The binder covers a surface where an exposed strand of the target runs beside a short, partly hydrophobic stretch of helix and nearby loops. The target is chloroplastic biotin--protein ligase 1 (HCS1) from Arabidopsis thaliana, and the binder is an 86-residue miniprotein. Nothing here is measured: all structures and outcomes are computed predictions.

Target sequence: AMESDASCSLVLCGKSSVETEVAKGLKNKNSLKLPDNTKVSLILESEAKNLVKDDDNSFNLSLFMNSIITHRFGRFLIWSPRLSSTHDVVSHNFSELPVGSVCVTDIQFKGRGRTKNVWESPKGCLMYSFTLEMEDGRVVPLIQYVVSLAVTEAVKDVCDKKGLPYIDVKIKWPNDLYVNGLKVGGILCTSTYRSKKFNVSVGVGLNVDNGQPTTCLNAVLKGMAPESNLLKREEILGAFFHKFEKFFDLFMDQGFKSLEELYYRTWLHSEQRVIVEDKVEDQVVQNVVTIQGLTSSGYLLAVGDDNQMYELHPDGNSFDFFKGLVRRKI

Starting binder: MTIKITFKIEAMKMEIEIEITVSDPEELAEIFRWLLEWAEKFGADEVEIEVRVEENGKTYKFTIKVSDPEEALRILEEIIKLIKEL

Modelled complex:
């Protein structure tokens, strides 16, 4: 029988005294909520010695926080050994939390995928969600590309620093991460607009050490270098925020163009040929197009053998098949 | 009168929600036009619009979930008429 998660305890951890005072204020007011009227107990890290026991797979709060050198992101952490959704924690409490707060869990038993698939997170998976603000709605959807780039670059950075072989993590448009043709992660972004700002909540799942049913980074690493040291979730998350904060600053200052070259190096779709189907006078007409990159709006840019430019809006399944898509009006 | 509009779309598998609050129903036609134009720019397949009206201590709620912008506009025009009669 599947164990029902009755744990409603959230451990609050701040990088500095500023974030620690925020944590105290939240606890004193009991300000954080979960869906379904789940009772929530807020616990300061200083009070949580019995709960933060260093067992085999528990997220190491001290290791993560010692690695954080960012000015905004990852400086306030919410952790629970088991949650229904890290994304719900940060999105439902957006206004109560410092922007850039991150929620991490060891086990997520009811994750959210945008396509109605429940993301199930066994132990060993890096499951986290964090917040940011943006003002320009035209570029808000591009944030998921910045996040995926930061994940791939974080993995590369940790492997390089540890003298490990390169793990070739590829980005599948728009929000999936792959290694050797198998999915290792996904990104979920939601946003609300209020008071002239987009409040963005970002959820990330990355298979670091969980094994089945798909692959994970440590399984790939063991296949390449059986005697190697393994990757830790804390190292990757720390590196993620370091990369993300730099990329986010570039993105906000100079647009996604500043990141494009690096993005396309890890992109699964470089020069990919697909078939676009169209209906012309009662006949299905197929055109072969070659994917060139991203449009300014974040969709796929392709060029056909007819030398025409196309903006493609495929869903995940249609992207893996030759399928005709035409940009639709609403 | 207080009118709260909640507009939801999906763009590139990212869910985006816009909330607008107004007090004058005469502003609604322009707001709906702007929201539908915005959804078209991002190529959304489906739009969801909730209009919540509070008047004289009563709350009215209209919800639209459509994939056809002309049908959405026609329905929204009828909602505007209903709101003006409150």
């Amino acid at each position: 029988a599947m164990e029902s998660d009755a744990s409603c305890s959230l451990v609050l951890c701040g990088k500095s005294s500023v974030e620690t005072e925020v944590a105290k204020g939240l606890k004193n007011k009991n300000s954080l909520k979960l869906p379904d009227n789940t009772k929530v107990s807020l616990i300061l890290e200083s009070e949580a010695k019995n709960l933060v026991k260093d067992d085999d797979n528990s997220f190491n709060l001290s290791l993560f926080m010692n690695s954080i050198i960012t000015h905004r992101f990852g400086r306030f952490l919410i952790w629970s050994p088991r949650l229904s959704s890290t994304h719900d924690v940060v999105s439902h409490n957006f206004s109560e939390l410092p922007v850039g707060s991150v929620c991490v869990t060891d086990i997520q038993f009811k994750g959210r995928g945008r396509t109605k698939n429940v993301w199930e997170s066994p132990k060993g998976c890096l499951m986290y969600s964090f917040t940011l603000e943006m003002e320009d709605g035209r570029v808000v959807p591009l944030i998921q590309y910045v996040v995926s780039l930061a994940v791939t670059e974080a993995v590369k950075d940790v492997c390089d620093k540890k003298g490990l072989p390169y793990i070739d993590v590829k980005i599948k448009w728009p929000n999936d991460l792959y290694v050797n043709g198998l999915k290792v992660g996904g990104i979920l972004c939601t946003s609300t607009y209020r008071s002239k700002k987009f409040n963005v909540s970002v959820g990330v799942g990355l298979n670091v050490d969980n094994g089945q049913p798909t692959t994970c980074l440590n399984a790939v690493l063991k296949g390449m270098a059986p005697e190697s040291n393994l990757l830790k979730r804390e190292e990757i998350l720390g590196a993620f925020f370091h990369k993300f904060e730099k990329f986010f600053d570039l993105f906000m200052d100079q647009g996604f163009k500043s990141l494009e070259e690096l993005y396309y190096r890890t992109w699964l779709h470089s020069e990919q040929r697909v078939i676009v189907e169209d209906k012309v006078e009662d006949q299905v007409v197929q055109n072969v197009v070659t994917i060139q990159g991203l449009t300014s709006s974040g969709y796929l840019l392709a060029v056909g053998d007819d030398n025409q430019m196309y903006e493609l809006h495929p869903d995940g399944n249609s992207f893996d098949f030759f399928k005709g898509l035409v940009r639709r009006k609403i | 009168m207080t009118i709260k509009i909640t507009f939801k779309i999906e763009a590139m598998k990212m869910e985006i929600e816009i909330e607008i609050t107004v007090s004058d129903p005469e502003e609604l036609a322009e707001i709906f036009r702007w929201l539908l134009e915005w959804a078209e720019k991002f190529g959304a397949d489906e739009v969801e619009i909730e209009v919540r009206v509070e008047e004289n201590g009563k709350t009215y709620k209209f919800t639209i979930k459509v994939s056809d912008p002309e049908e959405a506009l026609r329905i929204l025009e009828e909602i505007i008429k209903l709101i003006k009669e409150l």

Below, residues numbered up to 86 are the binder's, and those above 100 are the target's. At the start, Glu15, Glu17 and Glu19 in the binder's second strand form backbone hydrogen bonds with the target strand spanning Cys189 to Tyr193. Met12, Met14 and Phe42 gather around the target's Pro141, while Ile16 meets Phe198 and Ile18 meets Tyr193. Each design is compared with the working design, the best one so far.

Q: What does W34E+W38L, in the binder's first helix, do?

A: Predicted binding is improved, and this becomes the working design. Trp34 has no stable target contact and Trp38 only grazes Gly137, while neither Glu34 nor Leu38 engages the target. The contacts do not explain the gain, and neither mutation can be credited alone.

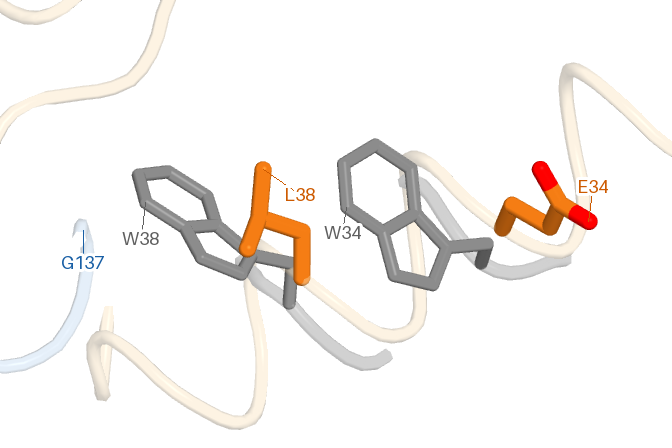
W34E+W38L near Gly137, with old side chains in gray, new ones in orange and target residues in blue. In every panel, a dashed line is a polar contact in that particular model; only those that persist from model to model count as bonds in the text.

Q: How does E34W+L38M fare at the same two positions?

A: It is predicted to bind worse, though with some doubt, and is set aside. Where Glu34 and Leu38 have no lasting contacts, Trp34 reaches Tyr193 and Met38 reaches Phe198. Touching more of the target does not by itself make a better design.

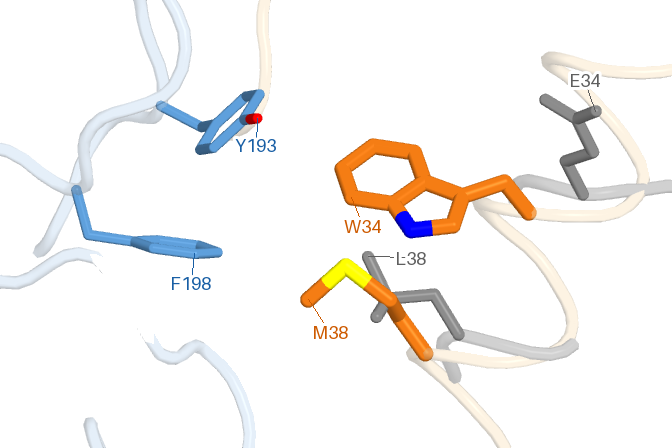
E34W+L38M beside the target's Tyr193 and Phe198.

Q: What about M14L+E34W, in the second strand and first helix?

A: Computed binding goes down, so the working design stands. Met14 lies among Val140, Pro141, Ile143, Cys189 and Thr190. Leu14 picks up Gln144 but loses Ile143 and Thr190, while Trp34 again meets Tyr193. Shorter, branched leucine may fill the space between the target's helix and strand less well than flexible methionine, although its effect is not isolated.

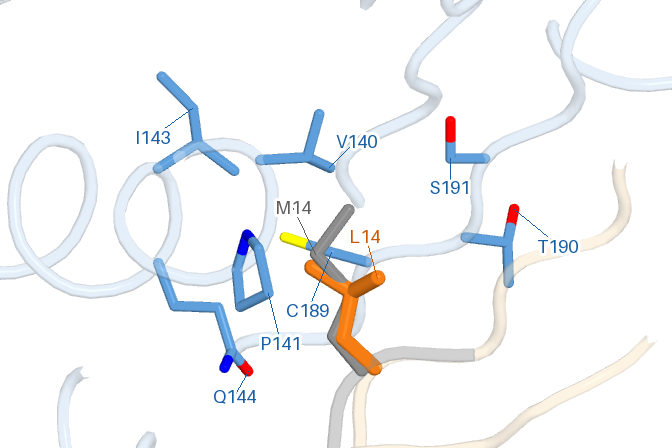
M14L among the target's Val140, Pro141, Ile143, Gln144, Cys189 and Thr190.

Q: What follows from D45L, in the loop after the first helix?

A: This mutation is expected to hurt and is dropped. Asp45 has no regular partner on the target, whereas Leu45 rests against Asp315, a poor match for a hydrocarbon side chain. Elsewhere Glu15 gains contact with Thr190 and Glu19 a backbone hydrogen bond to Tyr193, but Met12 loses Trp173 and Ser297. The mismatch or those losses may outweigh the gains.

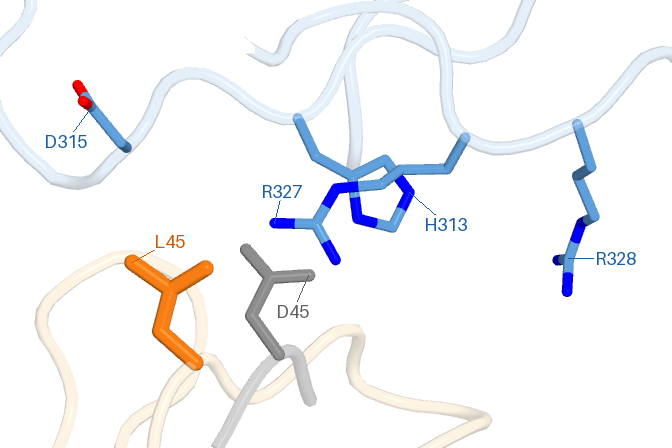
D45L near the target's His313, Asp315, Arg327 and Arg328.

Q: How does I18L+E34W, in the second strand and first helix, compare?

A: Predicted affinity falls sharply, and neither mutation is kept. Ile18 normally leans on Tyr193, but the mutated binder cannot be placed reliably, so its contacts are unknown. Isoleucine's branching near the backbone favors strands, and leucine may support this one less well, but that is only an inference.

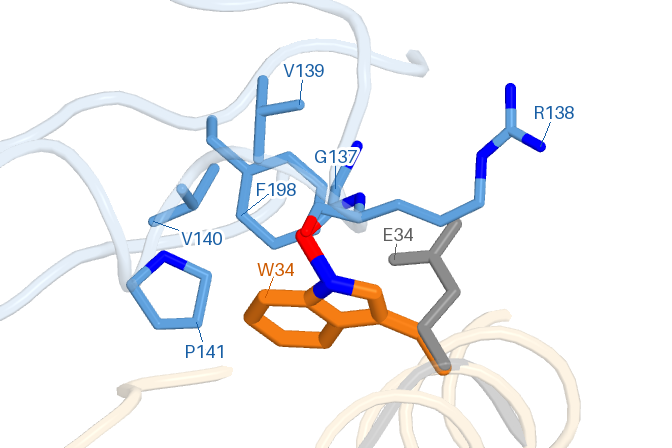
E34W, with the old binder overlaid on the new pose, near the target's Gly137 to Pro141 and Phe198.

Q: What happens with E40L+K41W+L82R, spread over both helices?

A: Predicted affinity rises greatly, and all three enter the working design. Lys41 makes no stable contact, but Trp41 lies against Arg138, Ser296 and Ser297 and hydrogen-bonds to the backbone of Arg138. Tryptophan suits such a site by offering both a broad ring and a hydrogen-bond donor. Ala11 also gains Pro141, Ile16 gains Val140 and Ile18 gains Phe198, while Met12 loses Ser297. Positions 40 and 82 stay off the target, making Trp41 the likeliest contributor, though it is not tested alone.

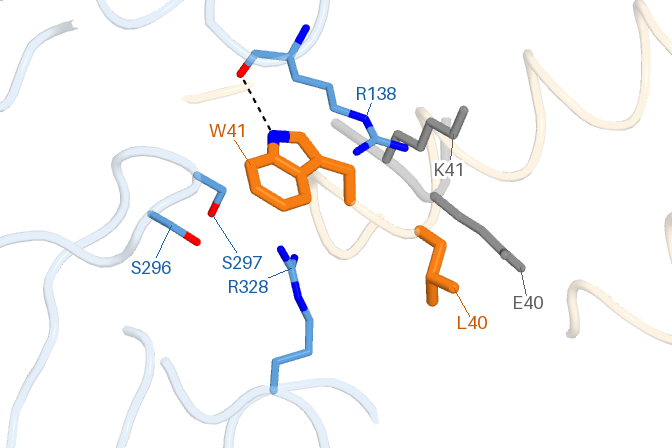
E40L+K41W near the target's Arg138, Ser296, Ser297 and Arg328.

Q: What is the effect of E34W+W41K+R82L, also in the helices?

A: Predicted binding is essentially unchanged, and the working design stays. Lys41 still touches Arg138 and forms hydrogen bonds with Ser296 and Ser297. Unlike Glu34, Trp34 contacts Tyr193 and Phe198, and position 82 remains out of contact. Glu10 gains a salt bridge to Arg114 and Met12 meets Tyr145, while Ile16 loses Val140. The gains may offset the loss of the ring at 41.

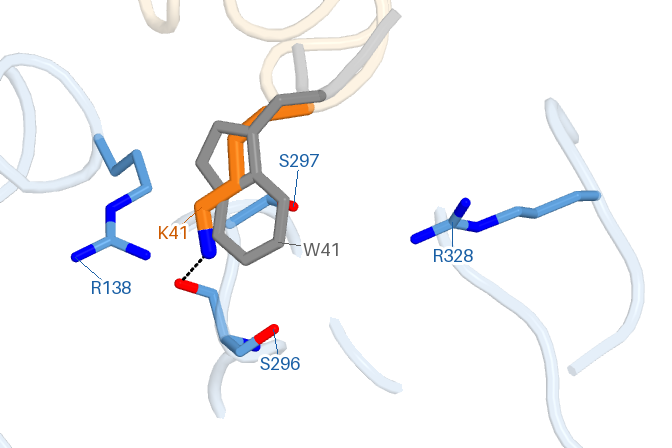
W41K beside the target's Arg138, Ser296 and Ser297.

Q: And M14Y+L38Q+S67D, in strand, helix and loop respectively?

A: The design is predicted to bind far worse and is discarded. It has no trustworthy placement on the target. Beforehand, Met14 is surrounded by the target's helix and strand, Leu38 now touches Gly137 and Arg138, and Ser67 is outside the interface. A rigid tyrosine may not fit the methionine's space, though polar Gln38 or Asp67 could also be responsible.

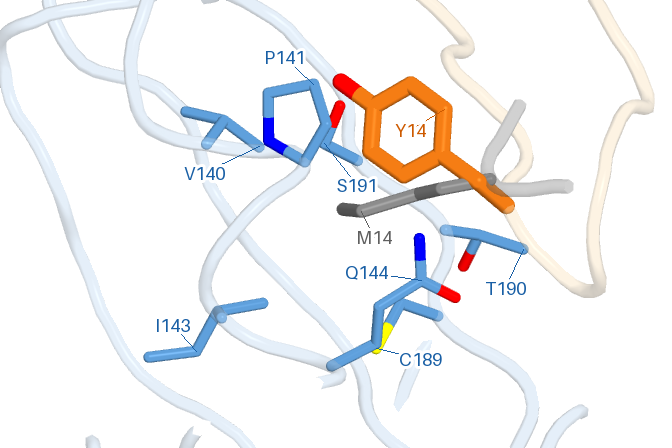
M14Y among the target's Val140, Pro141, Ile143, Gln144 and Cys189 to Ser191.

Q: Where does A11W+I16L+G43Y, in the first two strands and first helix, lead?

A: Computed binding goes down steeply, and nothing carries forward. In the working design Ala11 touches Pro141, Gly43 brushes His313, and Ile16 nestles among Val140, Pro141, Ser191 and Phe198. The new complex is too uncertain to read. Two large rings replacing tiny residues may crowd the interface, or Leu16 may disturb the strand.

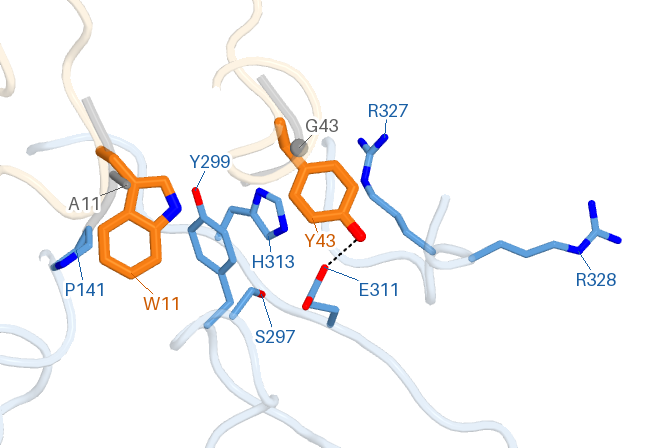
A11W+G43Y near the target's Pro141, Ser297, Tyr299 and His313.

Q: What comes of E34W+L40E+W41K, all in the first helix?

A: Predicted binding is greatly reduced, leaving the working design in place. Trp34 gains Tyr193, and position 40 touches nothing either way. Lys41 loses tryptophan's hydrogen bond and serine contacts, and puts its positive charge near Arg138. Met14 loses Ser191 and Ile16 loses Val140 and Pro141, although Met12 and Lys13 gain contacts. Repulsion and looser strand packing are plausible causes. Since Lys41 is tolerated in E34W+W41K+R82L, its cost appears to depend on context.

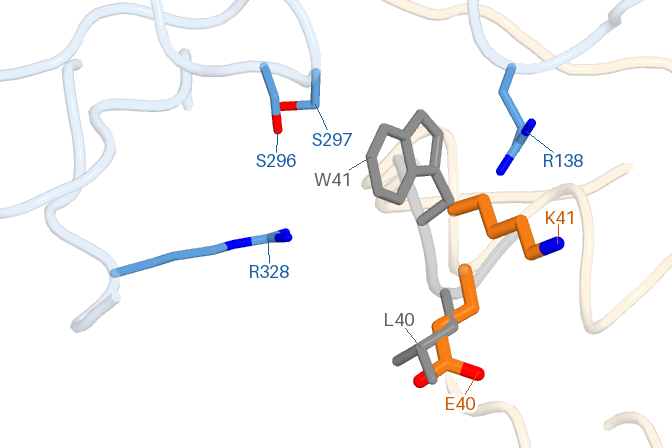
L40E+W41K near the target's Arg138, Ser296, Ser297 and Arg328.

Q: How does M1S+E34W+L40E, at the chain's start and in the first helix, fare?

A: The combination is expected to help and becomes the working design. Positions 1 and 40 have no stable contacts before or after. Trp34, replacing an unengaged glutamate, settles against Tyr193 and Phe198, and this aromatic packing may explain the gain. The design differs from the preceding one only by having Ser1 and Trp41, which strengthens the case for tryptophan at 41.

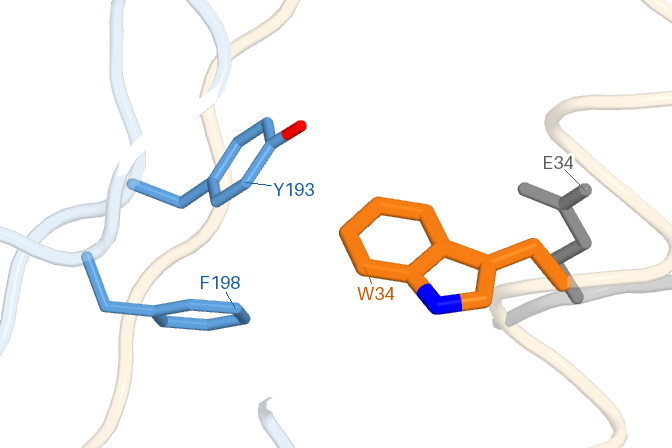
E34W beside the target's Tyr193 and Phe198.

Q: What does E40L do alone?

A: Predicted affinity holds about level, so Glu40 stays. Glu40 has no target partner, while Leu40 hydrogen-bonds to Arg328 through its backbone. Lys13 gains Gly316, and Ile16 loses Val140 and Ser191. The choice between these two side chains seems to matter little here.

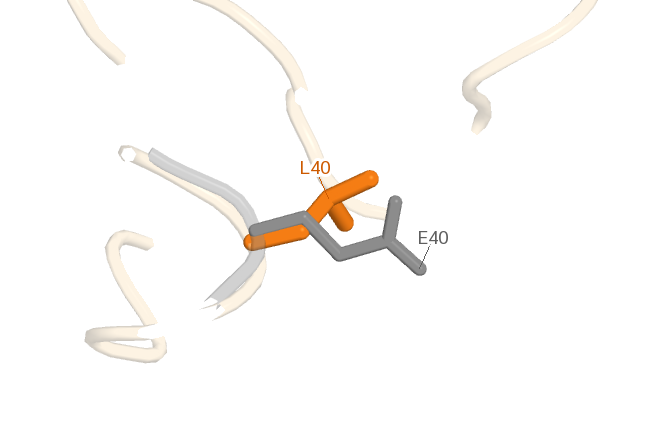
E40L, with no target residue near enough to be drawn.

Q: What about E19W, in the second strand?

A: Computed binding is about the same, and Glu19 is retained. Trp19 trades the salt bridge with Arg194 for packing against Thr192, while still touching Arg194. The backbone hydrogen bond to Tyr193 survives, suggesting that strand pairing matters more here than the side chain.

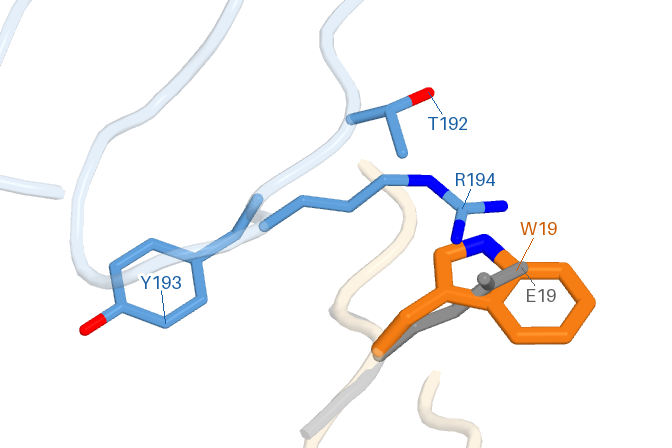
E19W beside the target's Thr192, Tyr193 and Arg194.

Q: What happens with F42W, in the first helix?

A: Predicted affinity falls, so Phe42 remains. Phenylalanine sits against Gly137, Arg138 and Pro141. Trp42 keeps the backbone hydrogen bond to Tyr299 and adds a hydrogen bond to Gly137, but loses Arg138. Met14 also loses Pro141 and Gln144, Ile16 loses Val140, and Lys13 approaches the like-charged Arg114. The larger ring may displace its neighbors at a cost that new hydrogen bonding cannot repay.

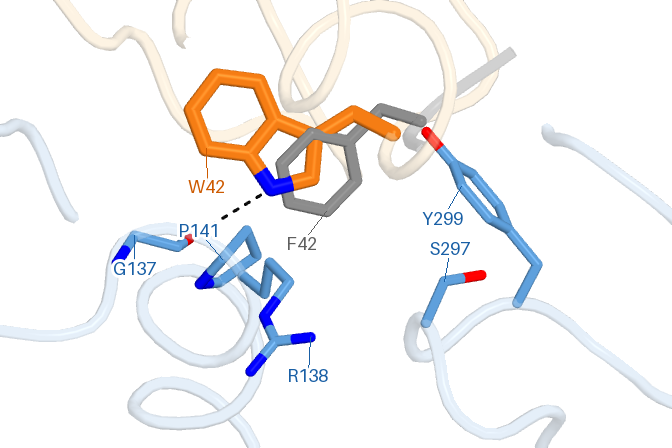
F42W near the target's Gly137, Arg138, Pro141 and Tyr299.

The best design overall is the one reached with M1S+E34W+L40E. It differs from the start by M1S+W38L+K41W+L82R and is predicted to bind far better, in a confidently modelled complex.

Final binder: STIKITFKIEAMKMEIEIEITVSDPEELAEIFRWLLELAEWFGADEVEIEVRVEENGKTYKFTIKVSDPEEALRILEEIIKRIKEL

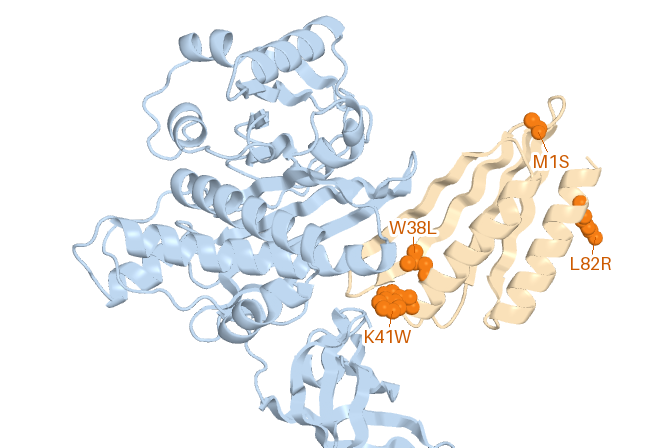
The final complex, with the target pale blue, the binder pale orange and side chains that differ from the start as orange spheres.

Against this target, the predictions favor a binder strand whose backbone at 15, 17 and 19 pairs with Ser191 and Tyr193. Its hydrophobic face carries flexible Met14 between the target's helix and strand, with Ile16 and Ile18 alongside, while Ala11 and Met12 cover Pro141. From the first helix, they favor Trp34 on Tyr193 and Phe198, Leu38 by Gly137, Trp41 between Arg138 and the serine loop, and Phe42 on Pro141. Positions 19 and 40 accept either glutamate or the hydrophobic replacement tried.

The predictions disfavor tryptophan at 42 and leucine at 45. With less certainty, because the mutations come in groups, they also argue against replacing Met14, swapping Ile16 or Ile18 for leucine, adding large rings at 11 and 43, and leaving a positive charge close to Arg138.